The surface covered by the binder ran across the strands and helices of a Streptomyces LysR substrate-binding domain, from its N-terminus past a largely nonpolar hollow to an alanine-rich C-terminal helix. The binder was a helical, 63-residue minibinder. All structures and binding outcomes described here came from computation, not experiment.

Target sequence: MEVATSWLPVREPDLTVGPAVAIEPLVLMVAADHPLTTRDRVSMEDLADWQLPHSAAPIPEYWQQTLVPTHTPGGRPIRRGPKVSTIQEVAAVVAAGEAICLIHGDAAQYYQWPGLRYLRPYDAPLGTWVLIWPTAGETDLVQALAQAARDAGPHSR

Starting binder sequence: MSEKEKAEVIALLEDMYESYSKGTVPKYFKKLIKEGDDSFFDSMHQGATPDVLKNILENLKKK

A model of the two together, with the target as the first chain:
Amino acid sequence: MEVATSWLPVREPDLTVGPAVAIEPLVLMVAADHPLTTRDRVSMEDLADWQLPHSAAPIPEYWQQTLVPTHTPGGRPIRRGPKVSTIQEVAAVVAAGEAICLIHGDAAQYYQWPGLRYLRPYDAPLGTWVLIWPTAGETDLVQALAQAARDAGPHSR
Amino acid sequence: MSEKEKAEVIALLEDMYESYSKGTVPKYFKKLIKEGDDSFFDSMHQGATPDVLKNILENLKKK
């Protein structure tokens, strides 16, 4: 039996979306000396003045836009800059000041490299994490796990 | 849930936790996200998922 976590939205017809397991605002990875670090606060509107790295891998566009939006909330276009494959490549281009990057807050704790800093845009969208599983592979055990997740409630920061 | 089913759910959660902690992603996740080695997006799952699974596991063990 295979159950995974994912963040919303999930628009794949062969997957069942289960209960929410975490909800938290996105965070912004920047170079430690980035001009944005001198601001009292940052906004998602600020992304229009910088480039975001984007995936070298073929992923659905709606999925990529969850971390690599094409427009700010105010409708300003956001440029996609470096094409990256790995988190190490992301860290390198961001540390060099060539791009800034949105990531999930829970993931940020595992990617604490020298030369990077994390900022919290005051209007950052929420990342909602869910359980997912193949609909055809659903079992009573999967349903029991889903109920355990509902009982626990989503982790929130 | 029965004690047997609870034990099976705990075992499943522990298996998932160990898999994600080692950077192993379920096969169908690669269908959704991408094929190949660790991508930036796969790294988000690796970094975030252990804490989420641990929360469910700890809550279940308290009952």

Each variant was built on the running best, initially the starting design. Edited residues belonged to the binder, and their contact partners to the target.

The first variant, Leu53Phe, replaced a helix 4 leucine that had no steady target contact. In simulations of the complex, it was predicted to bind more favorably and became the running best. Phe53 rested against target Thr5, suggesting that the larger ring bridged a gap that leucine left open.

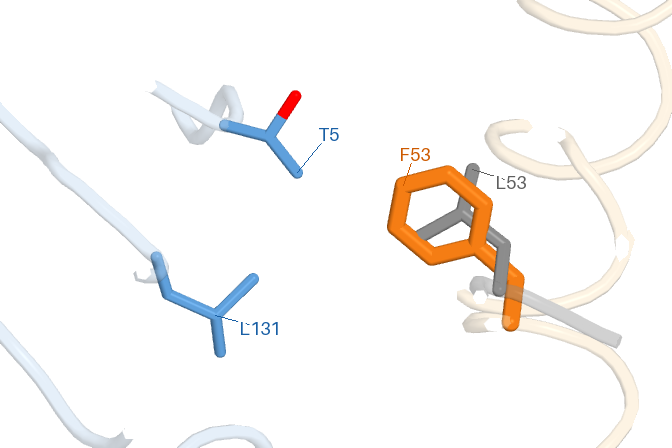
Leu53Phe is shown with target Thr5 and Leu131, with the old side chain gray, the new one orange and target residues blue. In every panel, a dashed line is a polar contact in that particular model; only those that persist from model to model count as bonds in the text.

The second variant combined Met16Gln, Ile33Leu and Phe41Glu. Met16 had touched target Val3, Ile33 had grazed Ala57, and Phe41 in helix 3 had lain among residues including Ile59, Leu67 and Val68. Predicted binding was lower. The binder shifted, Gln16 and Leu33 made only glancing contacts, and Glu41 met only target Trp7. A carboxylate probably suited this nonpolar hollow poorly, although no edit was isolated.

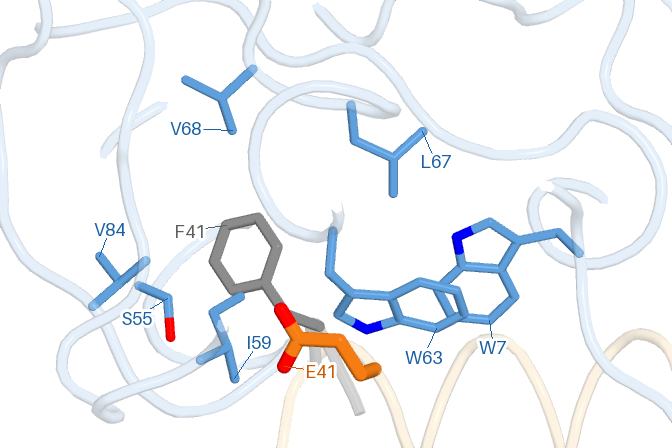
Phe41Glu is shown with target residues including Trp7, Ile59, Trp63 and Leu67.

Next came Val9Phe, Met16Tyr and Gly47Leu. In helix 1, Val9 had contacted target Ala144 and Leu145, and Met16 had contacted Val3; the loop residue Gly47 had skimmed Thr5, His104 and Trp129. The set was a large predicted loss for binding. Phe9 added target Leu141, Tyr16 hydrogen-bonded to the N-terminal backbone, and Leu47 reached Tyr110 and Tyr111. However, the binder moved and helix 1 lost other contacts, perhaps because of the combined bulk.

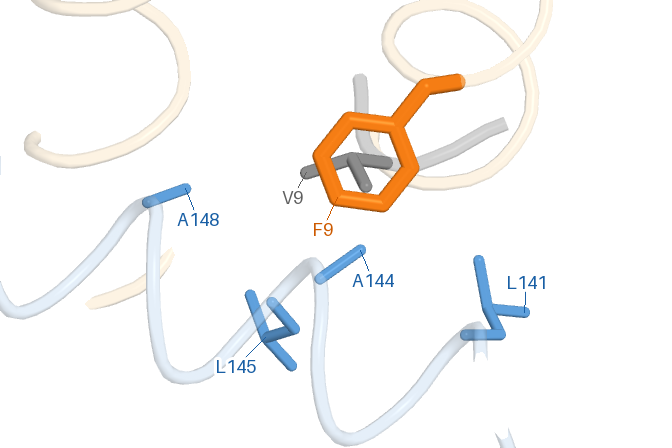
Val9Phe is shown with target Leu141, Ala144, Leu145 and Ala148.

Ile56Val shortened a helix 4 side chain lying across target Ala148, Ala149 and Ala152. This binder was expected to stick less well than the running best. Val56 no longer reached Ala152, suggesting that this flat, alanine-lined surface benefited from the longer side chain.

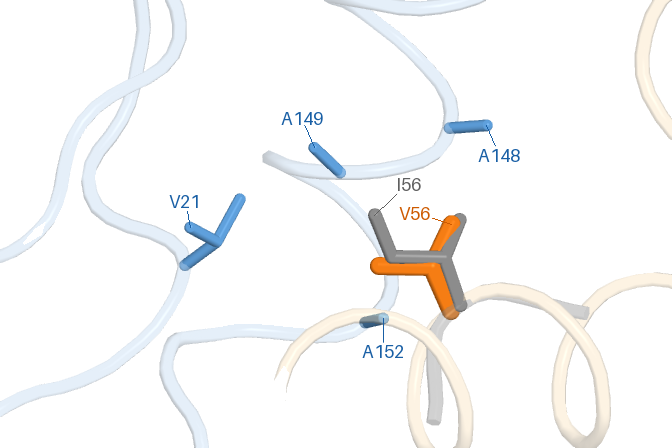
Ile56Val is shown with target Val21, Ala148, Ala149 and Ala152.

Glu5Asn, Glu8Asp and Pro26Ala altered residues resting on target Ala144, Leu141 and Ala4, respectively. The variant was modelled to bind less favorably than the running best. In a shifted pose, Asn5 and Ala26 lacked steady contacts and Asp8 only brushed Leu141. The smaller side chains apparently fell short of the surface.

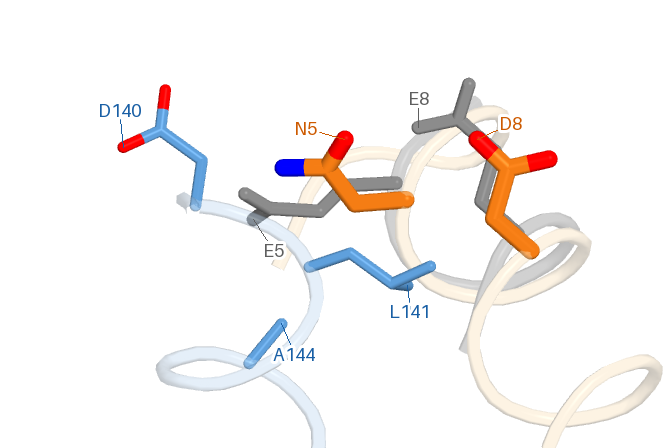
Glu5Asn and Glu8Asp are shown with target Asp140, Leu141 and Ala144.

Tyr28Lys replaced a helix 2 ring that touched target Glu2 and Pro134. Computed binding held about steady, and the edit was not kept. Lys28 retained Glu2, while binder Phe29 picked up Glu2 and Val3, possibly compensating for the missing ring.

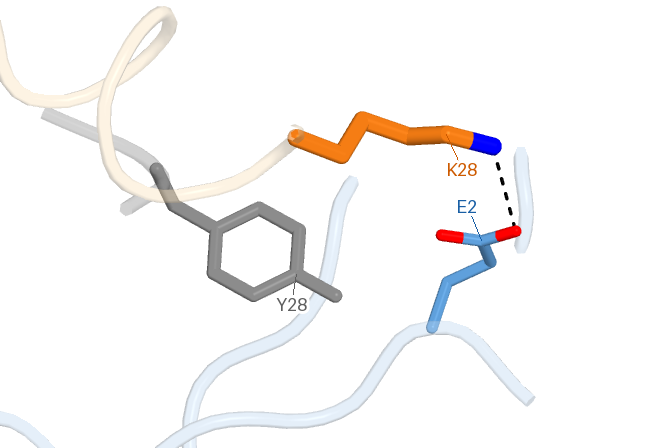
Tyr28Lys is shown near target Glu2, with the old binder laid onto the new pose.

Leu12Ile, Phe40Tyr and Phe41Tyr followed. Leu12 had touched target Met1, Leu141 and Leu145. Phe40 had packed against Ile87, Val90, Cys101 and Ile103 and formed a backbone hydrogen bond with Ser85, beside Phe41 in the hollow. The predictions marked a loss for binding. The binder shifted, Ile12 lost Leu145, Tyr40 left its pocket for Ile59, and Tyr41 moved to Trp7 and Trp63. The added hydroxyls may have been hard to bury.

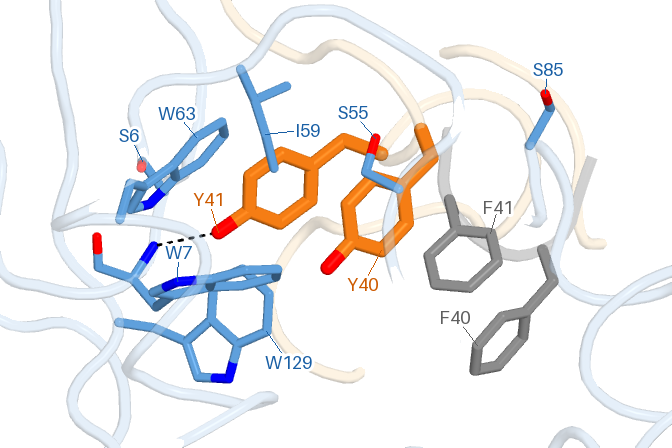
Phe40Tyr and Phe41Tyr are shown with target residues including Trp7, Ile59, Trp63 and Ser85, with the old binder laid onto the new pose.

Glu5Asp, Tyr28Phe and Asp38Gly changed residues contacting target Ala144, Glu2 with Pro134, and Thr86, respectively. This binder was predicted to adhere less well than the running best. Phe28 gained partners including target Leu15 and Ile132, but Asp5 and Gly38 lost their footing, which may have outweighed that gain.

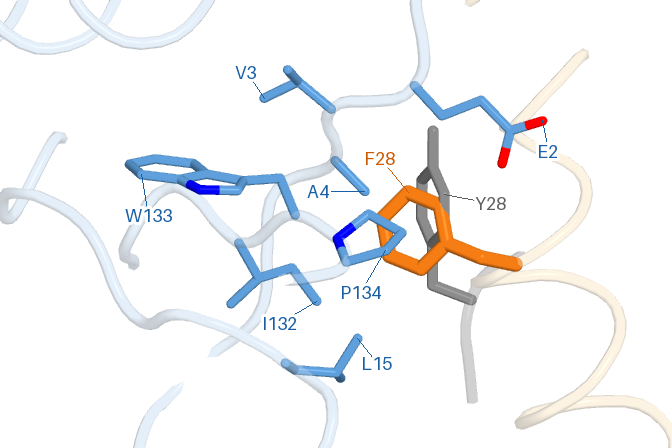
Tyr28Phe is shown with target residues including Glu2, Leu15, Ile132 and Pro134.

The ninth variant carried Phe29Leu, Gly47Asn and Asn55Gln. Phe29 had covered target Leu15 and Ile132, Gly47 had made only slight contacts, and Asn55 had engaged His155 and the Gly153 backbone. In simulation, the variant was predicted to bind about as favorably as the running best, which was retained. With the binder repositioned, Leu29 kept only Ile132, Asn47 hydrogen-bonded to Tyr110 and Tyr111, and Gln55 to His155. New polar contacts may have offset lost packing.

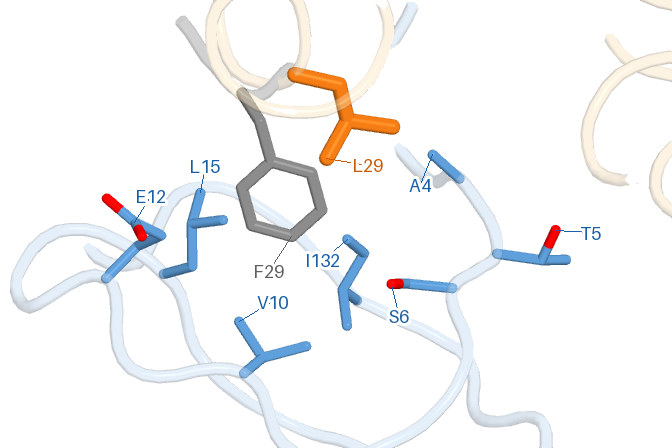
Phe29Leu is shown with target residues including Ala4, Leu15 and Ile132.

Leu13Lys, Phe29Met and Leu32Ala replaced residues packed against target Leu145, Leu15 with Ile132, and Pro60 with Trp63, respectively. Predicted binding was far lower. The binder could not be placed reliably, so no new contacts could be assigned. Adding a charge and trimming hydrophobic side chains may have disturbed the interface or the binder's own fold.

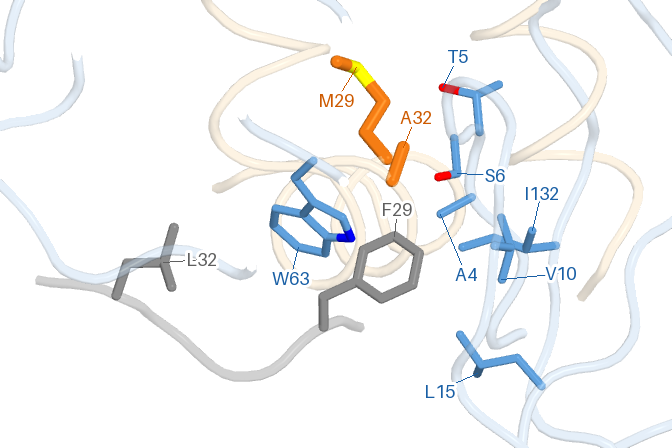
Phe29Met and Leu32Ala are shown with target residues including Leu15, Trp63 and Ile132, with the variant laid onto the earlier design's pose.

Met1Val and Glu5Asp changed residues touching target Ala144, while the accompanying Phe41Gln replaced the ring in the hollow. Together they were a computed loss for binding. The pose changed, Val1 met target Gln147, Asp5 grazed Ala144, and Gln41 contacted only Trp63. As with glutamate, polarity at position 41 was a plausible cause.

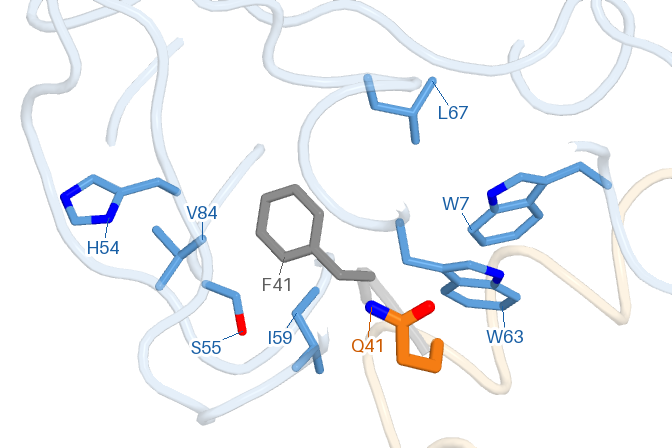
Phe41Gln is shown with target residues including Trp7, Ile59, Trp63 and Leu67.

Gly47Ser alone added a side chain where glycine had skimmed target Thr5, His104 and Trp129. The resulting binder was modelled to stick less well than the running best. Ser47 touched target Ala107 and Tyr110, while binder Tyr20 lost its hydrogen bonds to Thr5. The Asn47 variant had also lost those bonds without a net penalty, so the contacts left this result unexplained.

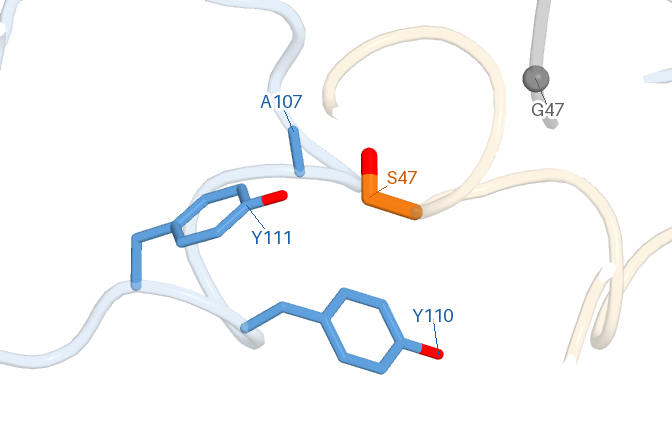
Gly47Ser is shown with target Ala107, Tyr110 and Tyr111, with the old binder laid onto the new pose.

Leu12Trp, Leu32Phe and Ala48Lys came next. Leu12 had contacted target Met1, Leu141 and Leu145; Leu32, Pro60 and Trp63; and Ala48, Thr5 and Trp129. The variant was computed to bind more favorably and became the running best. In a shifted pose, Trp12 packed on Met1, Val3 and Leu145 and hydrogen-bonded to the Met1 backbone. Phe32 settled onto a patch including Leu15, Ile132 and Pro134, and Lys48 formed salt bridges with Glu24 and Asp106. Both aromatic packing and charge pairing could have contributed.

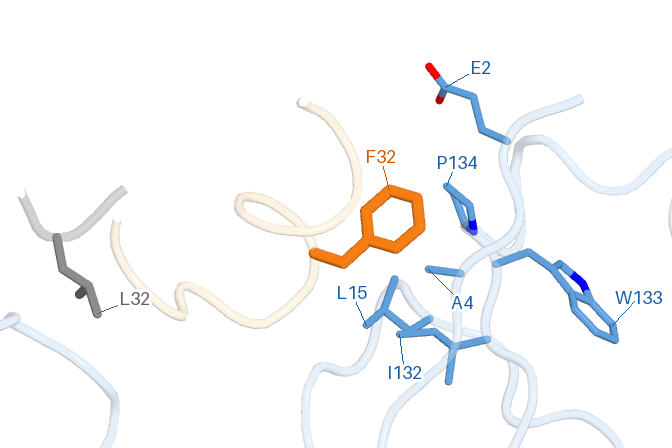
Leu32Phe is shown with target residues including Ala4, Leu15, Ile132 and Pro134, with the old binder laid onto the new pose.

Ile33Leu, Ser39Gly and Phe41Met were then combined. Ile33 had touched target Trp63, Ser39 had grazed Ser55, Ala57 and Ser85, and Phe41 had filled the hollow. Predicted binding was higher, and all three edits were carried forward. Leu33 had no steady contact and Gly39 only faint ones, while Met41 lay against Trp7, Trp63, Gln64 and Leu67. Binder Lys34 gained a salt bridge with target Glu12, and binder Glu35 a hydrogen bond to Ser55. Methionine probably preserved the nonpolar fit while the preceding loop rearranged.

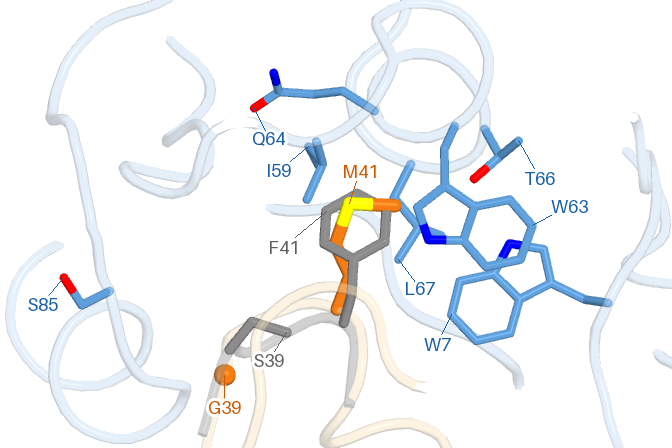
Phe41Met and Ser39Gly are shown with target residues including Trp7, Trp63, Leu67 and Ser85.

Met41Glu, His45Ile and Gly47Leu replaced that methionine, a histidine that hydrogen-bonded to target Thr5 and lay on Trp129, and a glycine now grazing Tyr110. The set was a large predicted loss for binding. The binder moved, Glu41 and Leu47 had no steady contacts, and Ile45 touched only Ala4. Charge at the hollow and the missing hydrogen bond were both plausible causes.

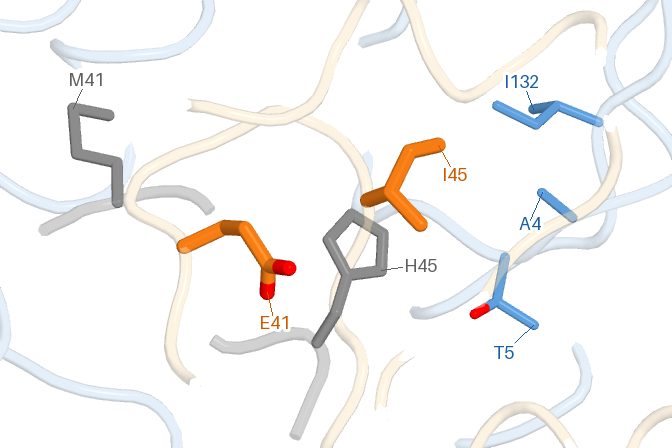
Met41Glu and His45Ile are shown with target Ala4, Thr5 and Ile132, with the old binder laid onto the new pose.

Lys34Glu reversed the charge of a loop residue that paired with target Glu12 and rested on Trp63. This binder was expected to stick less well than the running best. Glu34 made no steady contact, consistent with a lost salt bridge and possible repulsion from Glu12.

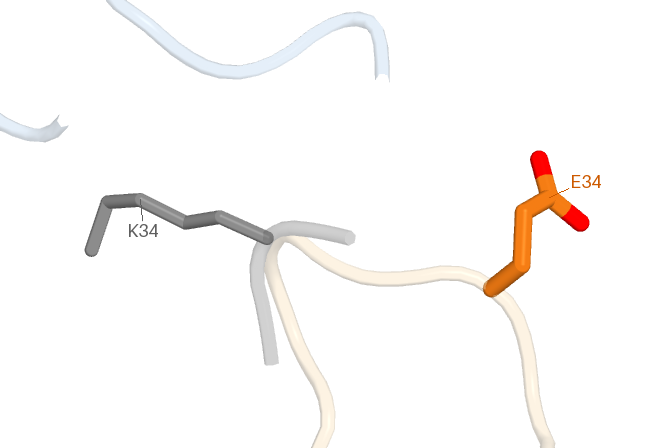
Lys34Glu is shown with the old binder laid onto the new pose and no target residue close enough to be drawn.

The best design overall carried Leu12Trp, Leu32Phe, Ile33Leu, Ser39Gly, Phe41Met, Ala48Lys and Leu53Phe. It was predicted to bind far better than the starting design, with a confidently modelled interface.

Final binder sequence: MSEKEKAEVIAWLEDMYESYSKGTVPKYFKKFLKEGDDGFMDSMHQGKTPDVFKNILENLKKK

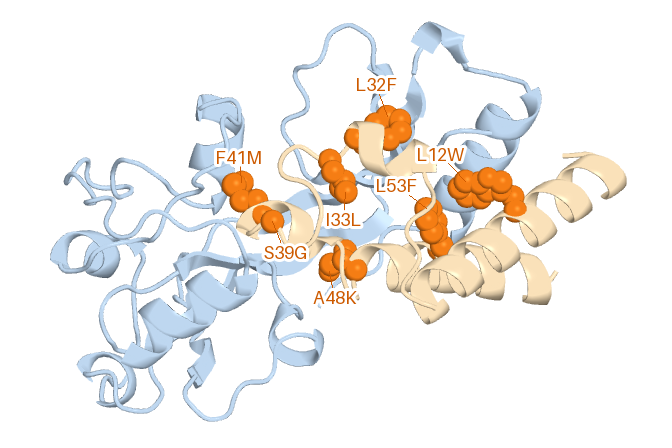
The final complex is shown with the target pale blue, the binder pale orange and side chains that differ from the start as orange spheres.

Overall, the predictions favored a nonpolar helix 3 in the target's hollow, with binder Phe40 near Val90 and Cys101, and Met41 and Met44 against Trp7 and Leu67. Single edits supported phenylalanine at binder position 53 over target Thr5, isoleucine rather than valine at 56 on the alanine-rich helix, and lysine rather than glutamate at 34 opposite Glu12. Binder Trp12 by target Val3 and Leu145, Phe32 on Leu15 and Ile132, and Lys48 beside Glu24 were favored as a group. The predictions disfavored serine at binder position 47. They also argued against polar or acidic groups at 40 and 41, leucine at 47 and shorter side chains at 5, although those edits were only tested alongside others.